The target is an ATP-NAD kinase from Actinomycetes.

Target sequence: MGGRVGLHGTDDAALAQARDRGAEPVAPARARRALDRLHRAAPRLAVLTVEGPMGTDHVAALEGWDVATVPGVPGQNGATDGADTRAAVARMVEAGVRLVLFVGGDGTARDVAQALTRTVQPTTVVLGVPAGVKMHSGVFGVTPEAAGEAAARFLADDVSPTRTAEVVDRDEDGAVRLHATVAVPQVRHAVQAAKGGAGAAPPLELAGLGREVAEEMAPGRLYLLGPGTTVAAVGDALGVATTPLGVDAVLDGTLVAADASEAELLALLGQHPDATLVLGVVGGQGFLLGRGNQQLSPSVLRAVGTDRIEVLATPDKVAALDEPVLHVDVDDPDLAARLVGYHRVRTGRTRSTVLRVVA

Starting minibinder sequence: MVIEIEDEDVDVSLSDFDDDDDDDTDMLELEIDEDGKISIPLYGASEEFLEEVLKDLKKQKNDEETKILIRVLEAYLDKRK

Modelled complex:
């Protein structure tokens, strides 16, 4: 009873760019590695894909799969691969697939995520097969084979655990920016747990951090919860459905605004001037403000006060920073200057560190 | 070190050892164990760094853990002067 899988190939623009630099295309070979592993582990599967080299050609030799094609979009080869991806994924979601397995990079992940947000109730889980060597988003298997195994394990049961993962991509100035969050399989797949207990237990650290922040909330105080998976752990601890890219407002453990606009935030702050803003850290450069949270305008930040910002980051996030600093990009130089300096960063239950904020 | 906070004695462990993490920023961590003991590894942090941290933390609206960190840093810096 594995459910139907949507399968989508790589972005043609990424392949064209690779050829221009003299590199050979690697996405078809990586797709085959993932599909061979998936086929070995799930030899009977219903698959929905696009016709042609980025779809049915990959699965033609894999016996036992019930393969169908996405209905009725005339091909427009090479013109806008992102739009083709979004259209194909939207149709797969409308057809009720449990899992979208895609082959590509961060740009493809962004297009897949955009297609999901255009549906009325997206419950579809995604998983990426890495088409290159440096994927920044948290939606990819470690290897093509790991993606295939994770997909197979997810599909083996009618109800399988998921987690929220971040879709990030570099913009034109080279900064990594959060673009979306999506559900991915939570599967302890081919990676064996380290013998001898090496490293921390990251999921426990995140849940403990969320619980501590939730437990410390003062009665009658407004809490503005920023975007991202670290801050979402606070919502999880409260039993509140926060929004992945939005700022959500909580009062006395209750969601009072979801994905609030600037105007809504200012109105709430007028009624609750003793408020706290809770922020996570975006990307490997370590942005607190100015990368996907623009509703936190200078007016909102002044209304909260620069002394009422709590910063959350898991130890793994802190270790992965390019530099041991946090960045703010705020369109008000005086406000930015007030944010500069050392801030306590909460890294887990009863754990914190101190990082310097720079503008 | 034992520091009284709000009528409660708190055991604090300060460790000042070299850290081969020699980038452009000193390091400071705070951890509270299951017995309520507070550990603040200083990682070879300079007095200048600790004074800057203390100054910046005092500008913020502080929760209980930050108040503990402030009082411990004040006590530590006071004894070295």
């Amino acid at each position: 009873m594995g459910g139907r899988v949507g399968l989508h190939g790589t972005d043609d623009a990424a392949l064209a760019q690779a050829r221009d630099r003299g590199a050979e295309p690697v996405a078809p070979a990586r797709a085959r590695r993932a599909l061979d592993r998936l086929h070995r582990a799930a030899p009977r599967l219903a698959v929905l894909t696009v016709e042609g080299p980025m779809g049915t050609d990959h699965v033609a030799a894999l016996e036992g799969w019930d393969v169908a094609t996405v209905p009725g979009v005339p091909g427009q080869n090479g013109a806008t691969d992102g739009a083709d991806t979004r259209a194909a994924v939207a149709r797969m979601v409308e057809a009720g697939v449990r899992l979208v397995l895609f082959v590509g990079g961060d740009g493809t992940a962004r297009d897949v995520a955009q297609a999901l947000t255009r549906t009325v109730q997206p419950t579809t889980v995604v998983l990426g097969v890495p088409a290159g060597v440096k994927m920044h988003s948290g939606v990819f298997g470690v290897t093509p084979e790991a993606a295939g195994e994770a997909a197979a394990r997810f599909l083996a049961d009618d109800v399988s655990p998921t987690r929220t993962a971040e879709v990030v991509d570099r913009d034109e100035d080279g900064a990594v920016r959060l673009h979306a969050t999506v559900a991915v399989p939570q599967v302890r797949h081919a990676v064996q747990a380290a013998k001898g207990g090496a490293g921390a237990a990251p999921p426990l650290e995140l849940a403990g951090l969320g619980r501590e922040v939730a437990e410390e909330m003062a009665p009658g105080r407004l809490y503005l919860l920023g975007p991202g998976t670290t801050v979402a752990a606070v919502g999880d601890a409260l039993g509140v459905a926060t929004t992945p890219l939005g700022v959500d407002a909580v009062l006395d453990g209750t969601l009072v605004a979801a994905d609030a606009s600037e105007a809504e935030l200012l109105a709430l702050l007028g009624q609750h001037p003793d408020a706290t803003l809770v922020l996570g850290v975006v990307g490997g450069q370590g942005f607190l403000l100015g990368r996907g949270n623009q509703q936190l305008s200078p007016s909102v930040l002044r209304a909260v006060g620069t002394d009422r910002i709590e910063v959350l980051a898991t130890p793994d996030k802190v270790a992965a920073l390019d530099e041991p600093v946090l960045h703010v990009d705020v369109d008000d130089p005086d406000l930015a200057a007030r944010l500069v300096g050392y801030h306590r960063v909460r890294t887990g239950r009863t754990r914190s560190t101190v990082l310097r904020v720079v503008a | 070190m034992v520091i009284e906070i709000e009528d409660e004695d708190v055991d604090v462990s300060l460790s000042d050892f070299d850290d081969d993490d020699d980038d452009d920023t000193d390091m400071l961590e705070l951890e509270i164990d299951e017995d309520g003991k507070i550990s603040i590894p200083l990682y070879g942090a300079s007095e200048e760094f600790l004074e800057e941290v203390l100054k910046d933390l005092k500008k913020q609206k502080n929760d209980e853990e930050t108040k503990i960190l402030i009082r411990v840093l004040e006590a530590y810096l006071d004894k070295r002067k």

All structures and binding effects here are computed rather than measured, and the predictions may be mistaken.

## Trial 1: Position 56

The change p.Asp56Arg is predicted to diminish binding sharply. In the starting design, our first template, Asp56 on the binder's first helix rests against target Gly341 and Tyr342 and hydrogen bonds to the Tyr342 backbone. With arginine, no reliable binding arrangement emerges. A long, positive side chain probably cannot reproduce the close fit of a short acid.

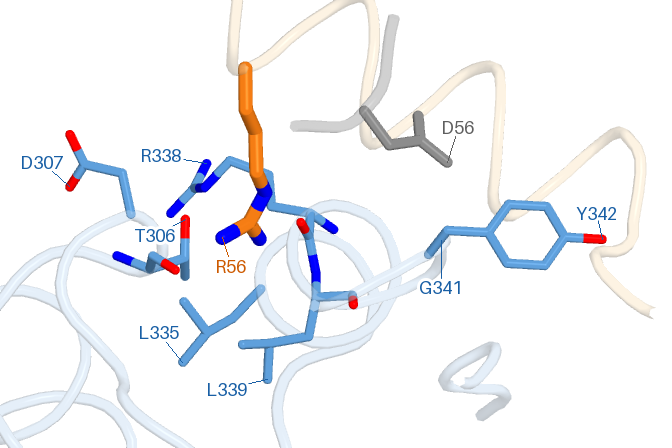
The p.Asp56Arg site near target Gly341 and Tyr342, with the old side chain in gray, the new one in orange and target residues in blue. In every panel, a dashed line is a polar contact in that particular model; some don't hold up in repeat predictions, and the text doesn't count them.

## Trial 2: Position 30

Predicted affinity rises with p.Leu30Phe. Leu30, on the binder's second strand, pairs backbone to backbone with target Ser352. Phenylalanine keeps that bond and adds packing against target Arg344, Ser352 and Val354, suggesting that its broad ring covers surface leucine leaves bare. Binder Asp26 and Met27 also gain packing, while Leu28 and Ile32 each lose a hydrogen bond. This variant becomes the template.

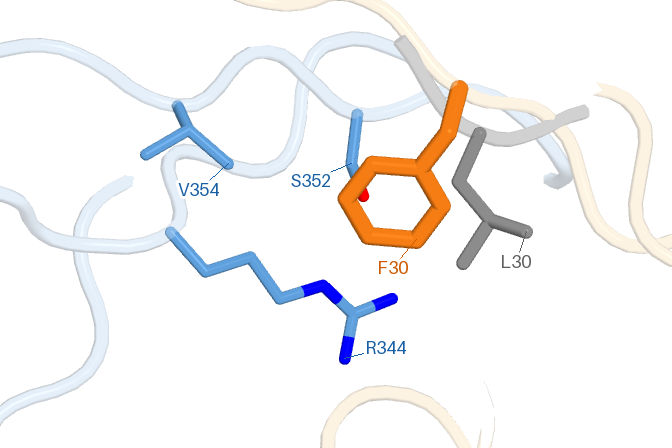
The p.Leu30Phe change with target Arg344, Ser352 and Val354.

## Trial 3: Positions 26, 30 and 61

The combination p.Asp26Glu/p.Phe30Ile/p.Lys61Glu is inferior by the score. The binder sits differently, and its Glu26 lacks aspartate's contact with target Pro324. Ile30 keeps the backbone pairing but trades the ring's packing for contact with target Thr353. Binder Glu61 forms salt bridges with target Arg221 and Arg308, so any benefit there seems outweighed by the other losses.

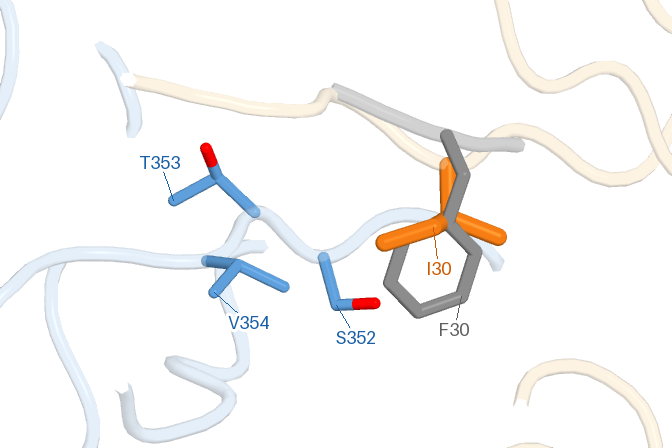
The p.Phe30Ile change with target Ser352, Thr353 and Val354.

## Trial 4: Positions 60 and 61

Together, p.Gln60Met/p.Lys61Glu are predicted to boost binding. Both lie in the loop between the binder's helices. Lys61 puts a positive charge beside target Arg308, whereas glutamate makes salt bridges with both Arg308 and Arg221, despite approaching the target's acidic Asp274. Met60 gives up glutamine's hydrogen bond to the target Tyr342 backbone, but packs against Asp307 as well as His343.

Better charge matching and extra packing could each contribute. The binder shifts, and both changes enter the template.

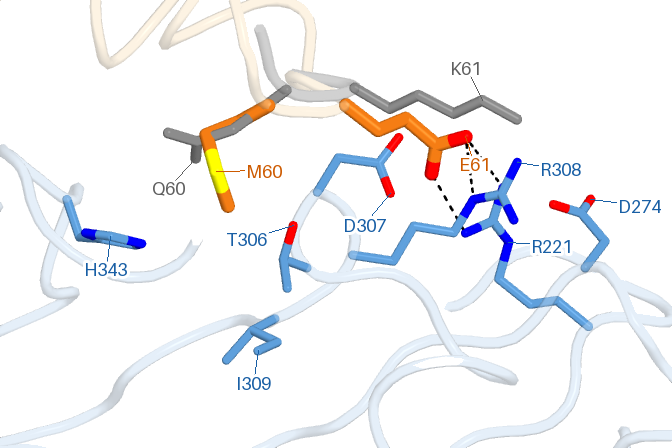
The p.Gln60Met/p.Lys61Glu changes with target Arg221, Asp307, Arg308 and His343.

## Trial 5: Positions 31 and 63

With p.Glu31Pro/p.Asp63Trp, predicted affinity falls steeply. In the template, binder Glu31 contacts target Arg188, Thr350 and Arg351, while binder Asp63 forms a salt bridge with target Arg344. The variant has no convincing bound structure. Proline suits strands poorly and tryptophan replaces a small charge with bulk, so either could be responsible.

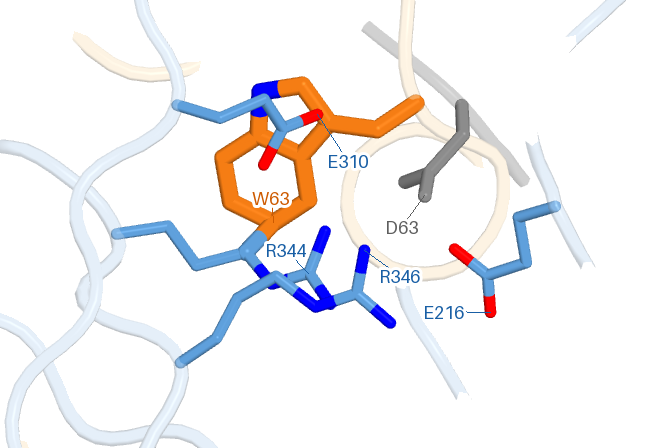
The p.Asp63Trp site with target Glu216, Glu310, Arg344 and Arg346.

## Trial 6: Positions 15 and 39

The pair p.Ser15Lys/p.Ser39Asp leaves predicted affinity about level. Position 15, on the binder's first strand, has no lasting target contact in either form. Ser39, on its third strand, only grazes target Arg188, and aspartate finds no steady partner. The binder shifts, but the template stays.

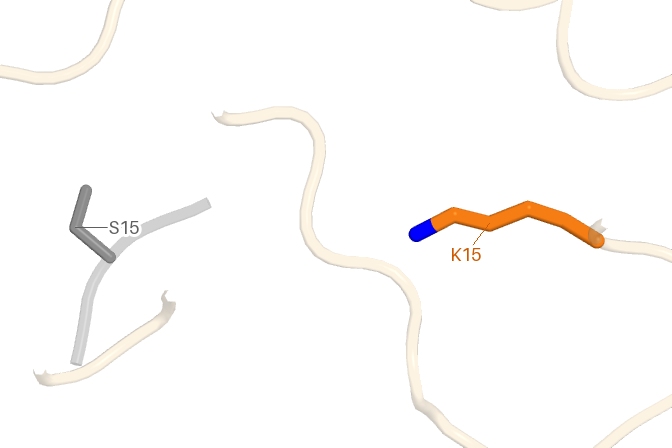
The p.Ser15Lys change, with no target residue near enough to draw.

## Trial 7: Positions 30 and 44

The changes p.Phe30Gln/p.Gly44Lys are predicted to impair binding severely. Binder Gln30 retains the backbone bond to target Ser352 but none of the ring's packing. As the binder shifts, it gains contacts through Ile32 and Thr66, but its Glu31 lets go of target Thr350. Binder loop position 44 has no steady contact either way, making the lost ring the likelier cause, though replacing a flexible glycine could affect the fold.

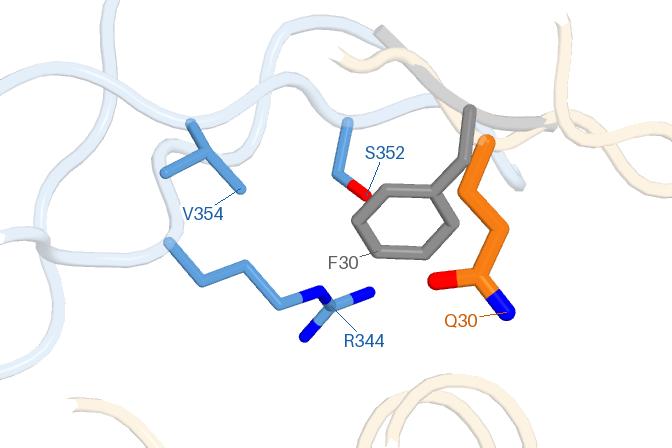
The p.Phe30Gln change with target Arg344, Ser352 and Val354.

## Trial 8: Position 29

On its own, p.Glu29Leu is far inferior by the score. Glu29, on the binder's second strand, hydrogen bonds to target His189 and lies against Thr353. Leucine touches both, but its side chain cannot hydrogen bond. The binder shifts, and its Glu31 again loses target Thr350. This position appears to need a polar group more than nonpolar packing.

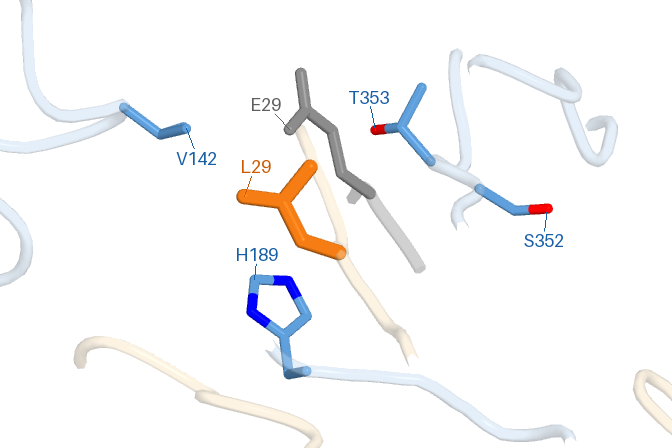
The p.Glu29Leu change with target His189, Ser352 and Thr353.

## Trial 9: Positions 11, 41 and 60

Predicted affinity falls with p.Asp11Trp/p.Pro41Thr/p.Met60Glu. Binder position 11 stays clear of the target, while Thr41 loses proline's contact with target His189. Binder Glu60 hydrogen bonds to target His343 but gives up methionine's packing there and on Asp307, an unwelcoming neighbor for another acid. The shifted binder also loses contacts through Met27, Leu28 and Glu31. No single change can be blamed.

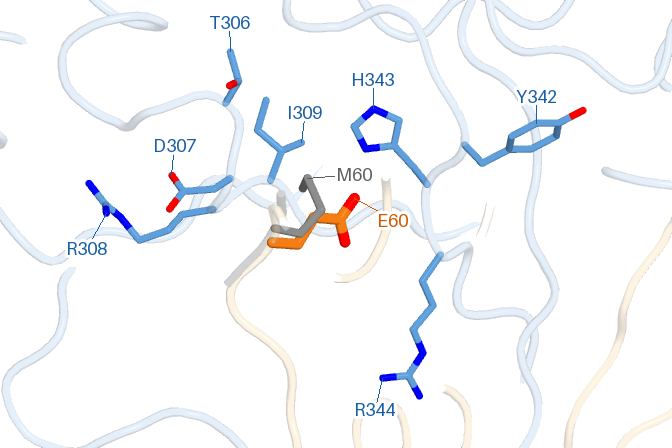
The p.Met60Glu change with target Asp307, Tyr342 and His343.

## Trial 10: Positions 26, 28 and 65

The set p.Asp26Ser/p.Leu28Phe/p.Glu65Gly is roughly even with the template by the score, and is not kept. The binder shifts, and its Ser26 merely brushes target Pro324 and nearby residues. Binder Phe28 preserves leucine's backbone pairing and packing with target Val354. Gly65, on the binder's second helix, loses a salt bridge to target Arg344 but also removes a negative charge near target Glu212 and Glu216. These effects may cancel.

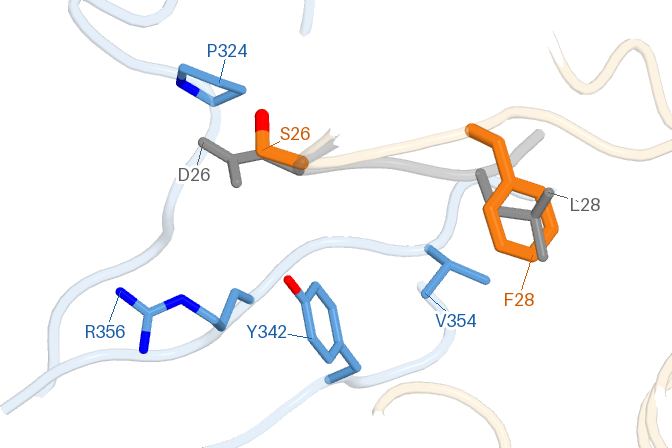
The p.Asp26Ser/p.Leu28Phe changes with target Pro324, Tyr342, Val354 and Arg356.

## Trial 11: Positions 16 and 65

Little change in binding is predicted for p.Asp16Met/p.Glu65Asp. Although the binder sits differently, its loop position 16 still has no steady target contact. Binder Asp65 keeps the salt bridge to target Arg344 and remains near Glu216, though no longer near Glu212. Either acid seems to serve, and the template stands.

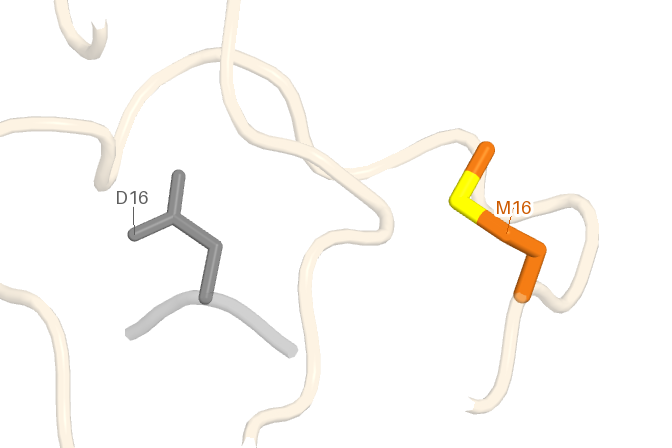
The p.Asp16Met change, with no target residue near enough to draw.

## Trial 12: Positions 30 and 65

The pair p.Phe30His/p.Glu65Ile is predicted to diminish binding greatly. Binder His30 packs against target Arg344 and Ser352 and adds a hydrogen bond to Ser352, but loses Val354. Binder Ile65 gives up the Arg344 salt bridge, and Glu31 loses target Thr350 as the binder shifts. Since trial 10 tolerates losing that salt bridge, suspicion falls mainly on the smaller, more polar ring.

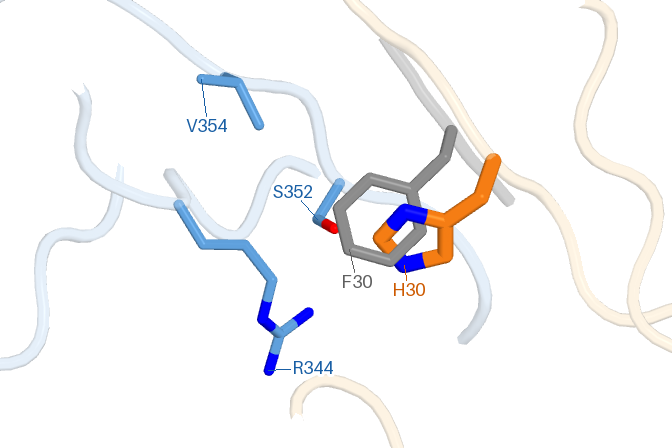
The p.Phe30His change with target Arg344, Ser352 and Val354.

## Trial 13: Positions 25, 29 and 52

The combination p.Thr25Asn/p.Glu29Asp/p.Glu52Asp is predicted to improve binding. The binder shifts, and its Asp29 hydrogen bonds to target Thr353 instead of His189. Set beside trial 8, this suggests that having a polar partner matters more than which one. Asp52, on the binder's first helix, still packs against target Tyr342, which binder Asn25 now lightly touches. These modest differences do not fully explain the gain, and all three changes enter the template.

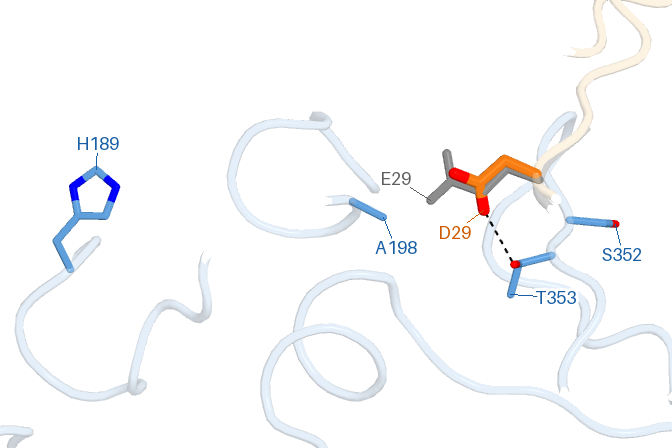
The p.Glu29Asp change with target His189, Ser352 and Thr353.

## Trial 14: Positions 28, 30 and 59

By the score, p.Leu28Phe/p.Phe30Lys/p.Lys59Arg is greatly inferior. No dependable complex is predicted. Binder Phe28 is tolerated in trial 10, and Lys59 only skims target Asp307 in the template. That points to binder Lys30, which removes the ring and would bring a positive charge toward target Arg344, though its effect is not isolated.

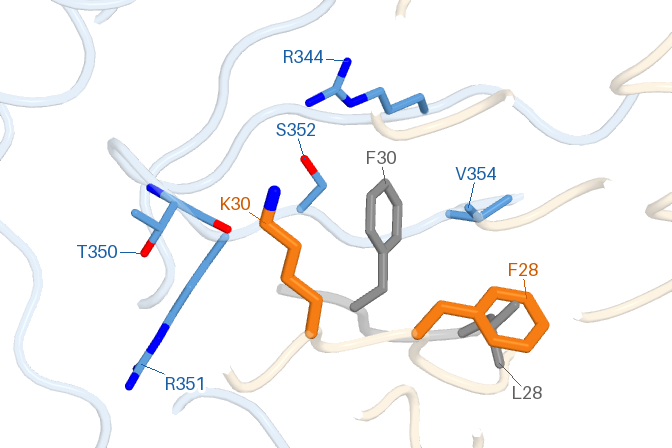
The p.Leu28Phe/p.Phe30Lys sites with target Arg344, Ser352 and Val354.

## Trial 15: Positions 15, 27 and 55

Predicted affinity holds about steady with p.Ser15Lys/p.Met27Tyr/p.Lys55Arg. Tyr27, just before the binder's second strand, packs against target Pro324 and Leu355 as methionine does, so this nonpolar patch seems to accept either. Binder positions 15 and 55 make no lasting target contact before or after. The template is unchanged.

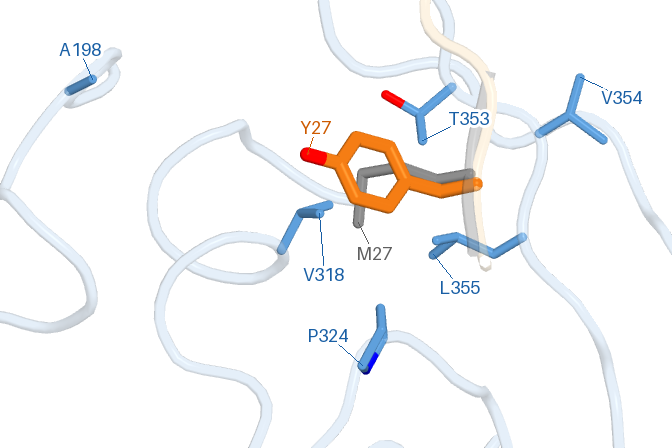
The p.Met27Tyr change with target Pro324, Val354 and Leu355.

## Trial 16: Positions 28, 56 and 63

The changes p.Leu28Tyr/p.Asp56Ala/p.Asp63Glu are predicted to impair binding heavily. No trustworthy binding arrangement emerges. Binder Ala56 cannot make aspartate's side-chain hydrogen bond to target Tyr342, a plausible cause given trial 1. However, binder Tyr28 might disturb the strand pairing at target Val354, and Glu63 might misplace the charge facing target Arg344.

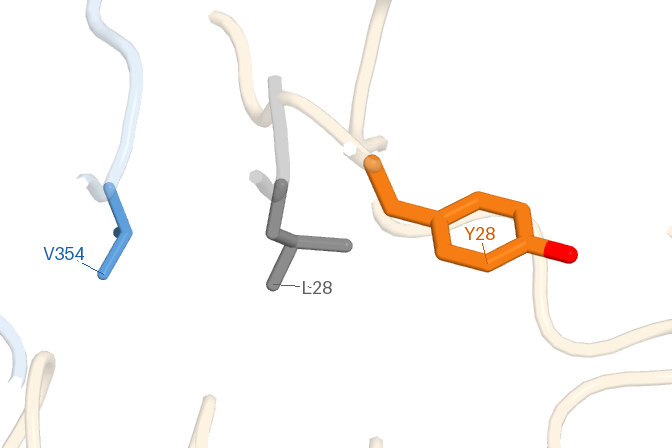
The p.Leu28Tyr site with target Val354.

## What this target wants

The best design is the template from trial 13, carrying p.Thr25Asn/p.Glu29Asp/p.Leu30Phe/p.Glu52Asp/p.Gln60Met/p.Lys61Glu. Its modelled interface is confident, and it is far superior to the start by the score.

Final sequence: MVIEIEDEDVDVSLSDFDDDDDDDNDMLDFEIDEDGKISIPLYGASEEFLEDVLKDLKKMENDEETKILIRVLEAYLDKRK

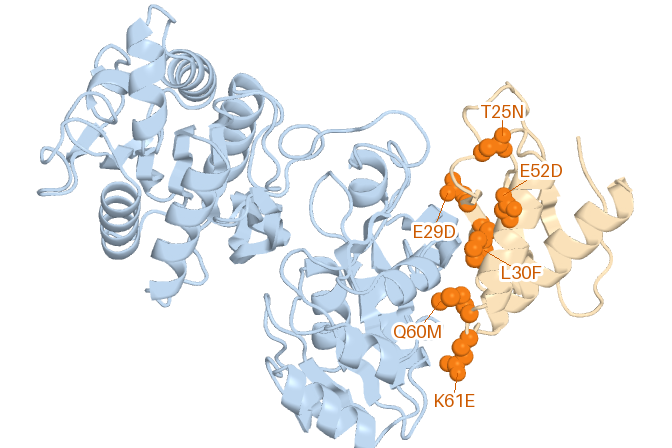
The whole final complex, with the target in pale blue, the binder in pale orange and side chains that differ from the start as orange spheres.

The predictions favor a binder strand, residues 28 to 32, paired with the target strand from Thr350 to Val354. Phenylalanine does best at binder position 30, covering target Arg344, Ser352 and Val354. On either side, they favor hydrogen-bonding acids: binder Asp29 toward target Thr353, and binder Glu31 toward target Thr350.

They also favor a binder helix that surrounds target Tyr342 with Phe49, Asp52, Val53 and Asp56, the last bonding to the target backbone. In the following binder loop, methionine at 60 supplies packing, while acids at 61 and 63 meet target Arg221 and Arg344. Binder position 27 accepts methionine or tyrosine, and position 65 appears forgiving.

The changes to avoid are leucine at binder position 29 and arginine at 56. On the less direct evidence of combined changes, the predictions also disfavor smaller or polar replacements for binder Phe30, proline in the pairing strand, and losing the short acids at 56 and 63.